# Reading the interface between an antibody Fv and a RelE/ParE toxin

The target is a type II toxin-antitoxin system RelE/ParE family toxin from Phenylobacterium, or possibly one domain of it: MTRSVRRSAAAEQDLTDIWVTIAKDRPLVADRVLTALLEAEDRLADHPQLGRLRPELPGQLRSWSVAPFVIFYRVLEDQILVIRVLHGARDLGDALPASDGE

The starting antibody Fv: VH: QVQLVQSGAEVKKPGASVKVSCKAFGYTEDQIFSHWVRQAPGQGLEWVGWISLDSGKKKYAQKFQGRVTMTRDTSISTAYMELSRLRSDDTAVYYCARIDTSLLLAFDSWGQGTMVTVSS VL: DIQMTQSPSSVSASVGDRVTIACQASQYYSNNVNWYQQRPGKAPQLLIYKVSNLHSGVPSRFSGSGSGTDFTLTINSLQPEDFATYYCQQMSFTLSTFGGGTKLEIK

In silico complex, binder last:
Amino acid sequence: MTRSVRRSAAAEQDLTDIWVTIAKDRPLVADRVLTALLEAEDRLADHPQLGRLRPELPGQLRSWSVAPFVIFYRVLEDQILVIRVLHGARDLGDALPASDGE
Amino acid sequence: QVQLVQSGAEVKKPGASVKVSCKAFGYTEDQIFSHWVRQAPGQGLEWVGWISLDSGKKKYAQKFQGRVTMTRDTSISTAYMELSRLRSDDTAVYYCARIDTSLLLAFDSWGQGTMVTVSS
Amino acid sequence: DIQMTQSPSSVSASVGDRVTIACQASQYYSNNVNWYQQRPGKAPQLLIYKVSNLHSGVPSRFSGSGSGTDFTLTINSLQPEDFATYYCQQMSFTLSTFGGGTKLEIK
């Protein structure tokens, strides 16, 4: 069974914020950035072990870079769950400790 | 101000395909995503998906995966939606719609709608 | 997988009445919650975007509110042109879901 991509509410918000921030001035750039992120998610659904395991982070997360952004996700039985999509310079402690009510 | 003009009504038999067009007038760079929404007679609105007019990237609602294909022709500012293996419950008005990034994610512009009737 | 549950499915009211329409999301995904008005035979028109912002040209008798998963559209002092069907919508970059609609009819 091919895994599907699911996103947490926070991850949907992350993608939306990335697009809106860029698209106001550079809509072609916004399209290309979001396309690269969506394609990376699809690749991770097909090959869930590609991302680096992050044992220092809560929830058995893996990460995958699409510079300057990092996709944080969890592998589930029939899907990957994208937890966050964050700019690589952000403080991970603030962004990850409270996802989806955990 | 973008104006969206859609192709005319279609009558199809079950098993056929239909391709609806949506041409934009007054196109701007910030309105590069063409969305599609349908409405069966007497029913509510149902989102079908979107296509980027620039890159051709597509995203479809799960219900339509495998039956819908969205394409575009940037030289004439036109988006297309094709629905295959038509069933009677695909009878609906099909709208194209665009977002305005100043509104953050809301359909500010709508086409007039294209009625697709699927009957024997 | 966002579901938007809209109520009531229909309401009868008189010119001058105040009407409130409710919409509940199955999950909070974004604050891009919008309201549309649709007159018979016409395409929908945007009324309210991002929960509470009136779209340009929309009369001030329309207002939106809500937070979390619960949202409302209020029409103060109904006018004859307000008898139409209303839809809520939650939209993110990758997903869009409409409520089932509320038909507002003259009493």

The site is mostly helical. One stretch of the target presents Glu12, Thr16, Trp19 and Val20, another runs from Pro27 to Asp42, and a strand supplies Arg7. Binder residues are marked VH or VL, and unmarked residues are the target's. Numbering is sequential along each chain and follows no antibody scheme.

Every structure here, and every gain, loss or tie in binding, is computed rather than measured. Each design is compared with the baseline, the best design so far.

## CDR-L1 and CDR-H3 along the first helical stretch

How does VL N31L stack up against the starting baseline? Roughly level in predicted binding. Neither asparagine nor leucine keeps a steady hold on the target from this CDR-L1 position. VH Leu103 picks up a contact with Lys24, but the baseline stands.

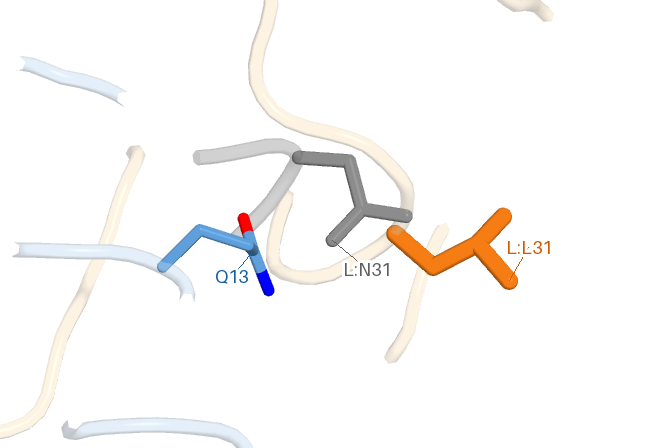
VL N31L is shown with target Gln13, with the old side chain gray, the new one orange and target residues blue. Only one of the repeated predictions is pictured each time, with dashes for its possible hydrogen bonds; the text counts only contacts that most of the models share.

Is the VL S30T design a stronger binder? No, it is predicted to bind about as well. Serine only grazes Gln13, while threonine, one methyl group larger, rests against it. The closer fit brings no clear benefit, so serine stays.

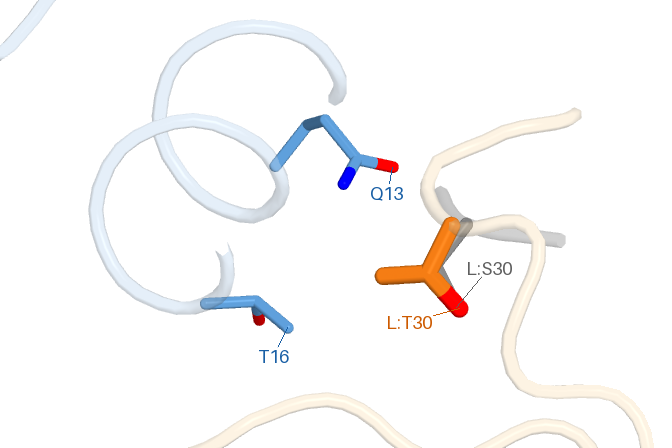
VL S30T is shown with target Gln13 and Thr16.

Is VH L104V, in CDR-H3, good or bad for binding? Neither, by the prediction. Leucine brushes Trp19 and Val20, whereas the shorter valine settles against Val20, and VH Thr101 gains contact with Ala23. Either hydrophobic side chain seems acceptable, and leucine remains.

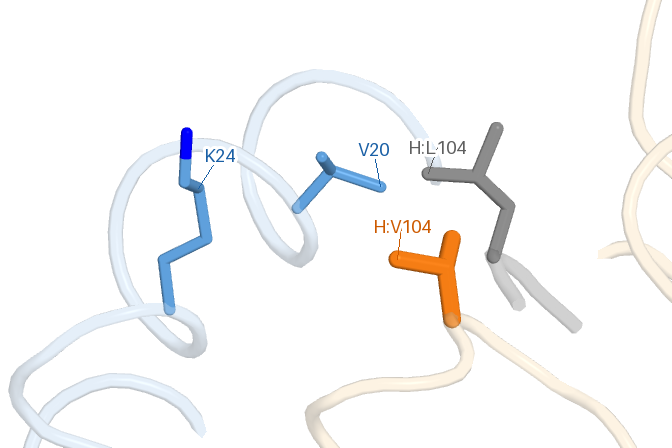
VH L104V is shown with target Val20 and Lys24.

Consider VL N32Y, back in CDR-L1. Does it raise, lower or preserve binding? It raises predicted binding, and this design becomes the baseline. Asparagine hardly reaches Thr16, but tyrosine lies against both Thr16 and Val20, while VH Leu104 adds contact with Lys24. The broad ring probably helps by covering methyl groups that a small amide leaves exposed.

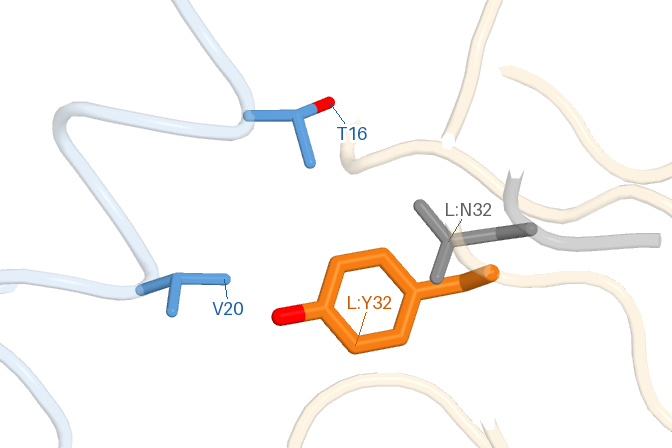
VL N32Y is shown with target Thr16 and Val20.

## The VH loops near Pro27

In which direction does VH D30N push binding? Upward, in the prediction, so the edit is carried forward. Aspartate and asparagine both merely skim Pro27 from CDR-H1, so their own contacts do not explain the gain. Elsewhere, VH Ser55 forms a hydrogen bond to Thr35. That bond may contribute, as may the removal of a negative charge.

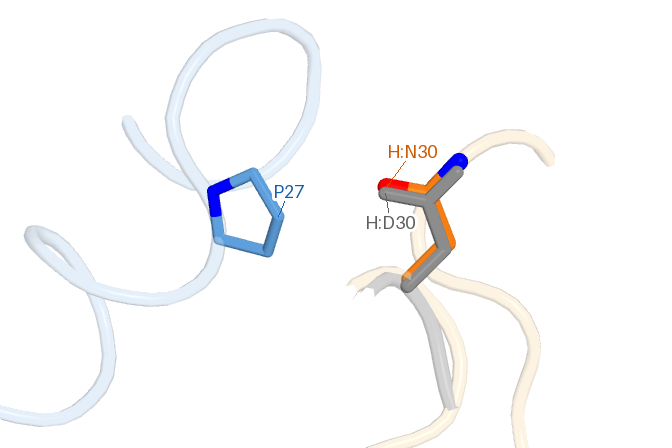
VH D30N is shown with target Pro27.

How does VH T101I compare with the baseline? Its predicted binding falls far behind, and threonine stays. Both side chains sit against Trp19, Ala23 and Pro27 from CDR-H3. The losses lie elsewhere: VH Glu29 leaves Pro27 and Leu28, and VH Leu104 leaves Val20. Isoleucine puts an ethyl group where threonine has a hydroxyl, and that bulk may hold neighboring residues off the target.

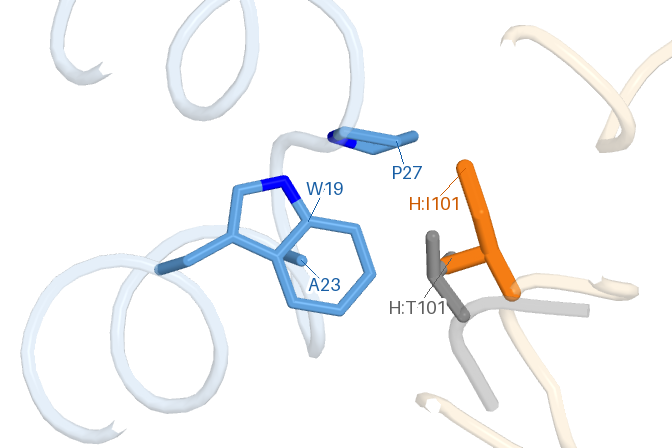
VH T101I is shown with target Trp19, Ala23 and Pro27.

## CDR-H2 and the VL loops around Arg7 and Glu12

Does VH K59Y make a stronger binder? No, computed binding is about the same. The CDR-H2 lysine touches Leu38 but places its positive charge near Arg7. Tyrosine instead leans on Arg7 and hydrogen bonds to it. Giving up Leu38 may offset the friendlier pairing, and the baseline keeps lysine.

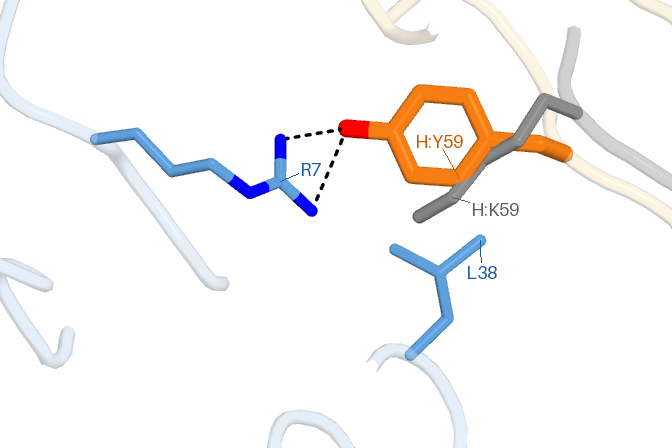
VH K59Y is shown with target Arg7 and Leu38.

Is VL L95K, in CDR-L3, good or bad for binding? Bad, according to the prediction, so the edit is dropped. Leucine lies against Glu12, and lysine does likewise without forming the salt bridge its charge might suggest. VH Thr101 also loses Pro27. One possible cost is drawing a charge away from water without pairing it.

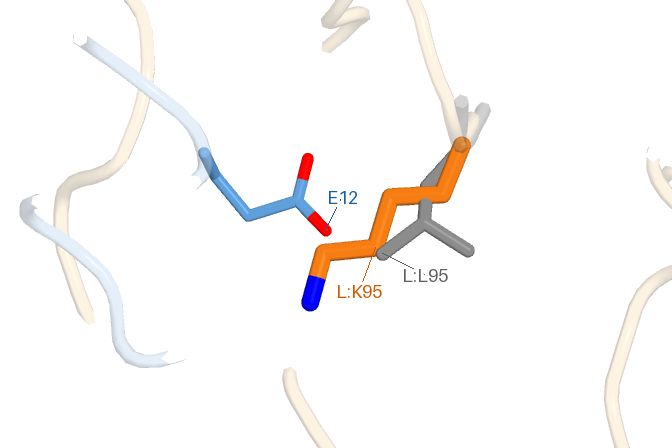
VL L95K is shown with target Glu12.

Consider VL F93V, in the same loop. Does binding rise, fall or hold? It is predicted to rise, giving a new baseline. Phenylalanine contacts Trp19 and Leu34 and makes a backbone hydrogen bond to Thr16. Valine keeps all of this and also nestles against Leu15 and Thr16, while VH Trp50 gains Leu34. The compact, branched side chain probably lets the surfaces fit more closely.

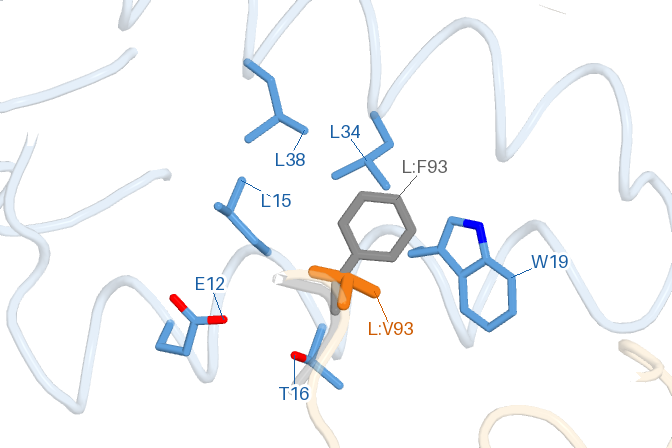
VL F93V is shown with target Glu12, Leu15, Thr16, Trp19, Leu34 and Leu38.

Which way does VL Y28S push binding? Nowhere, as the prediction stays put. Tyrosine in CDR-L1 rests on Gln13, whereas serine only brushes Ala9. The Gln13 contact appears to be worth little, in keeping with VL S30T. The baseline retains tyrosine.

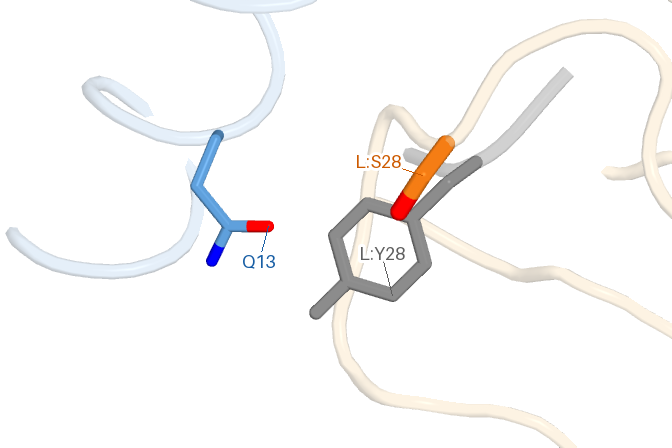
VL Y28S is shown with target Gln13.

## CDR-H2 along Leu34 to Asp42

Where does VH K57D stand against the baseline? Behind it in predicted binding, so it is set aside. Lysine runs along Thr35, Leu38 and Glu39 and forms a salt bridge with Asp42. Aspartate keeps only Thr35. In addition, VH Glu29 and VH Thr101 lose Pro27, and VL Thr94 loses its hydrogen bond to Arg7. A negative charge facing Glu39 and Asp42 plausibly unsettles the wider interface.

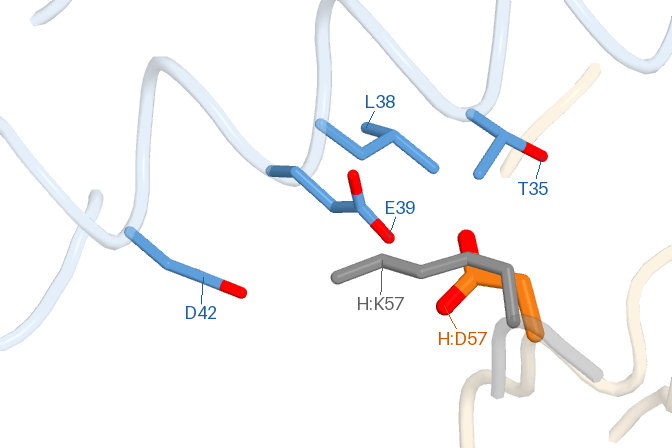
VH K57D is shown with target Thr35, Leu38, Glu39 and Asp42.

Is the VH K57A design a stronger binder? No, it is expected to bind about as well, and lysine stays. Like aspartate, alanine touches only Thr35 and gives up the salt bridge. Since that loss has no clear cost here, the trouble with aspartate is more likely its own charge than the missing lysine contacts.

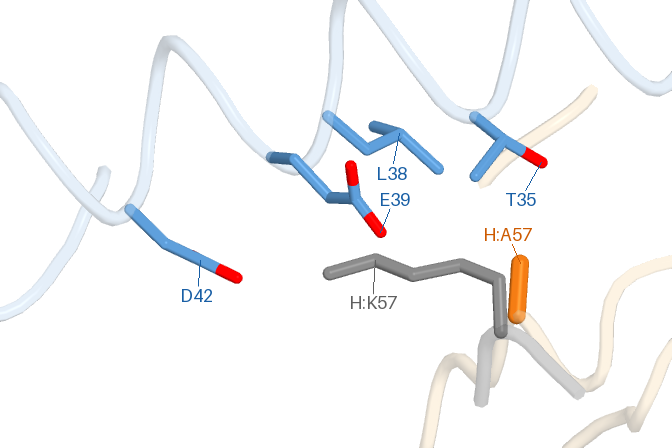
VH K57A is shown with target Thr35, Leu38, Glu39 and Asp42.

Does VH W50Q help or hurt binding? Neither, as modelled. Tryptophan covers Leu34 and Leu38, while glutamine makes no lasting contact. Around it, VL Thr94 reaches Leu38, VH Ile32 trades Leu28 for Trp19 and Pro27, and VH Glu29 leaves Pro27 and Leu28. The new contacts may compensate for the lost ones. Tryptophan is retained.

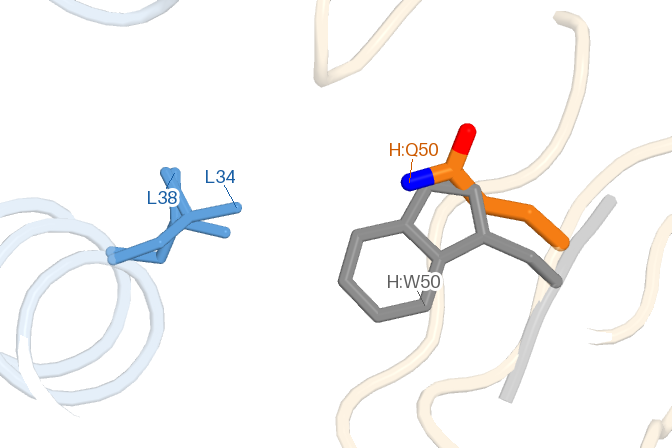
VH W50Q is shown with target Leu34 and Leu38.

## CDR-H1 along Pro27 to Asp31

Take VH I32N. Does it raise, lower or preserve binding? It preserves predicted binding. Isoleucine lies against Leu28 and Asp31, whereas asparagine hydrogen bonds to Asp31. Meanwhile VH Ser55 loses its backbone hydrogen bond to Asp31, VH Thr101 loses Pro27, and VH Leu104 loses Lys24. The exchange looks even, and isoleucine stays.

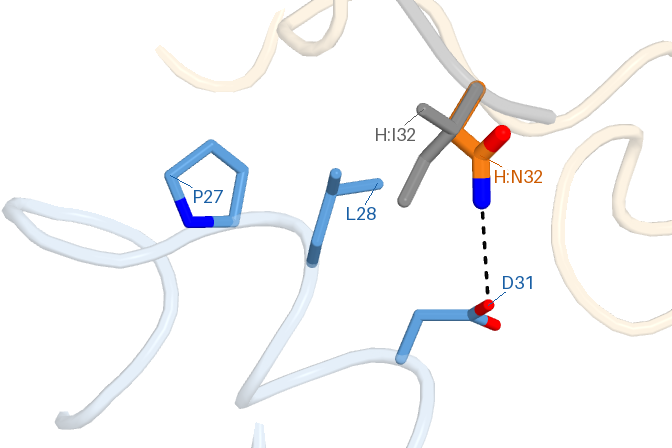
VH I32N is shown with target Pro27, Leu28 and Asp31.

In which direction does VH N30T move binding? Neither way, in the prediction, so asparagine remains. Its faint touch on Pro27 gives way to no steady contact with threonine. VH Glu29 loses Pro27, VH Thr101 loses Ala23, and the backbone bond between VH Ser55 and Asp31 goes. That two neutral residues perform alike supports the idea that the original aspartate's charge is a liability.

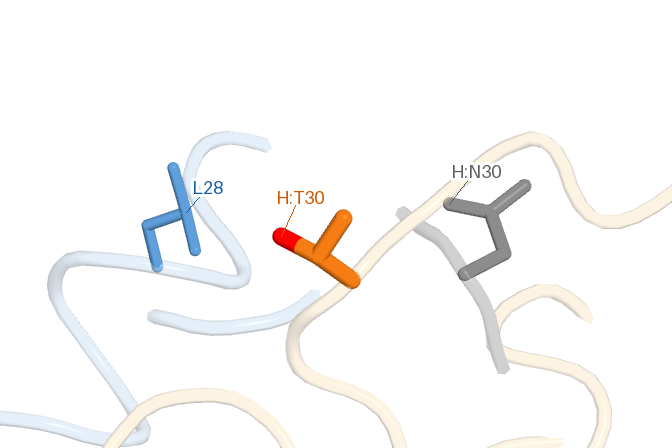
VH N30T is shown with target Leu28, with the old binder laid onto the new pose.

How does VH E29L fare against the baseline? About level in computed binding, so it is not adopted. Glutamate spans Pro27 and Leu28, while leucine meets only Leu28, and VH Ser55 again loses its backbone bond to Asp31. A more hydrophobic side chain seems to offer no net advantage here.

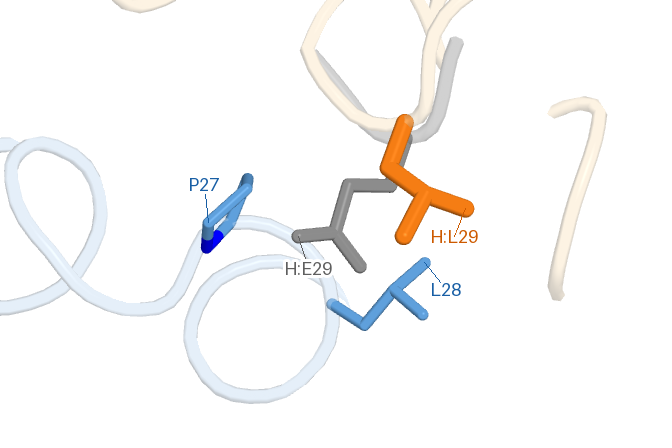
VH E29L is shown with target Pro27 and Leu28.

## The whole interface

The best design carries VL N32Y, VH D30N and VL F93V, and is predicted to bind far better than the start: VH: QVQLVQSGAEVKKPGASVKVSCKAFGYTENQIFSHWVRQAPGQGLEWVGWISLDSGKKKYAQKFQGRVTMTRDTSISTAYMELSRLRSDDTAVYYCARIDTSLLLAFDSWGQGTMVTVSS VL: DIQMTQSPSSVSASVGDRVTIACQASQYYSNYVNWYQQRPGKAPQLLIYKVSNLHSGVPSRFSGSGSGTDFTLTINSLQPEDFATYYCQQMSVTLSTFGGGTKLEIK

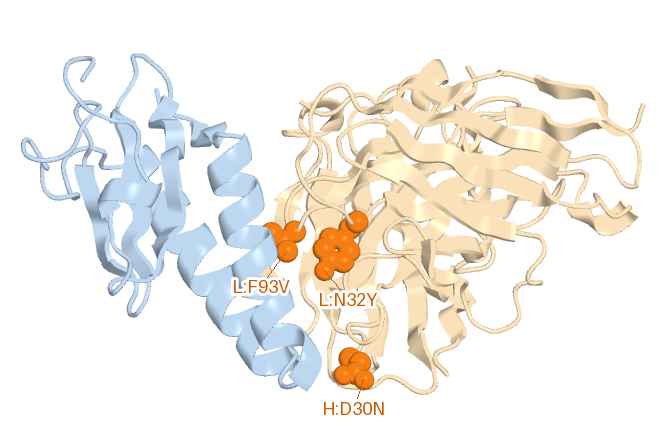
The final complex is shown with the target pale blue, the binder pale orange and the side chains that differ from the start as orange spheres.

What, then, does this target want? The predictions favor a close hydrophobic fit around Thr16, Trp19, Val20 and Leu34, with size matched to each position. That means tyrosine over asparagine at VL 32, compact valine over phenylalanine at VL 93, and threonine well ahead of isoleucine at VH 101. They also favor a neutral side chain at VH 30.

In the modelled complex, VH Phe33, VH Ile99 and VH Leu105 also surround Trp19. Hydroxyl-bearing residues supply the hydrogen bonds: VL Ser92 to Glu12, VL Thr94 to Glu12 and Arg7, VH Ser52 to Asp31, and VH Ser55 to Thr35. VH Asp54 forms a salt bridge with Arg32. None of these positions is varied, so their importance is inferred from contacts alone.

The predictions tolerate the individual edits tried at VL 28, 30 and 31 and at VH 29, 32, 50, 59 and 104, as well as alanine at VH 57. They disfavor aspartate at VH 30 or VH 57, lysine in place of VL Leu95 and, most sharply, the bulkier isoleucine at VH 101.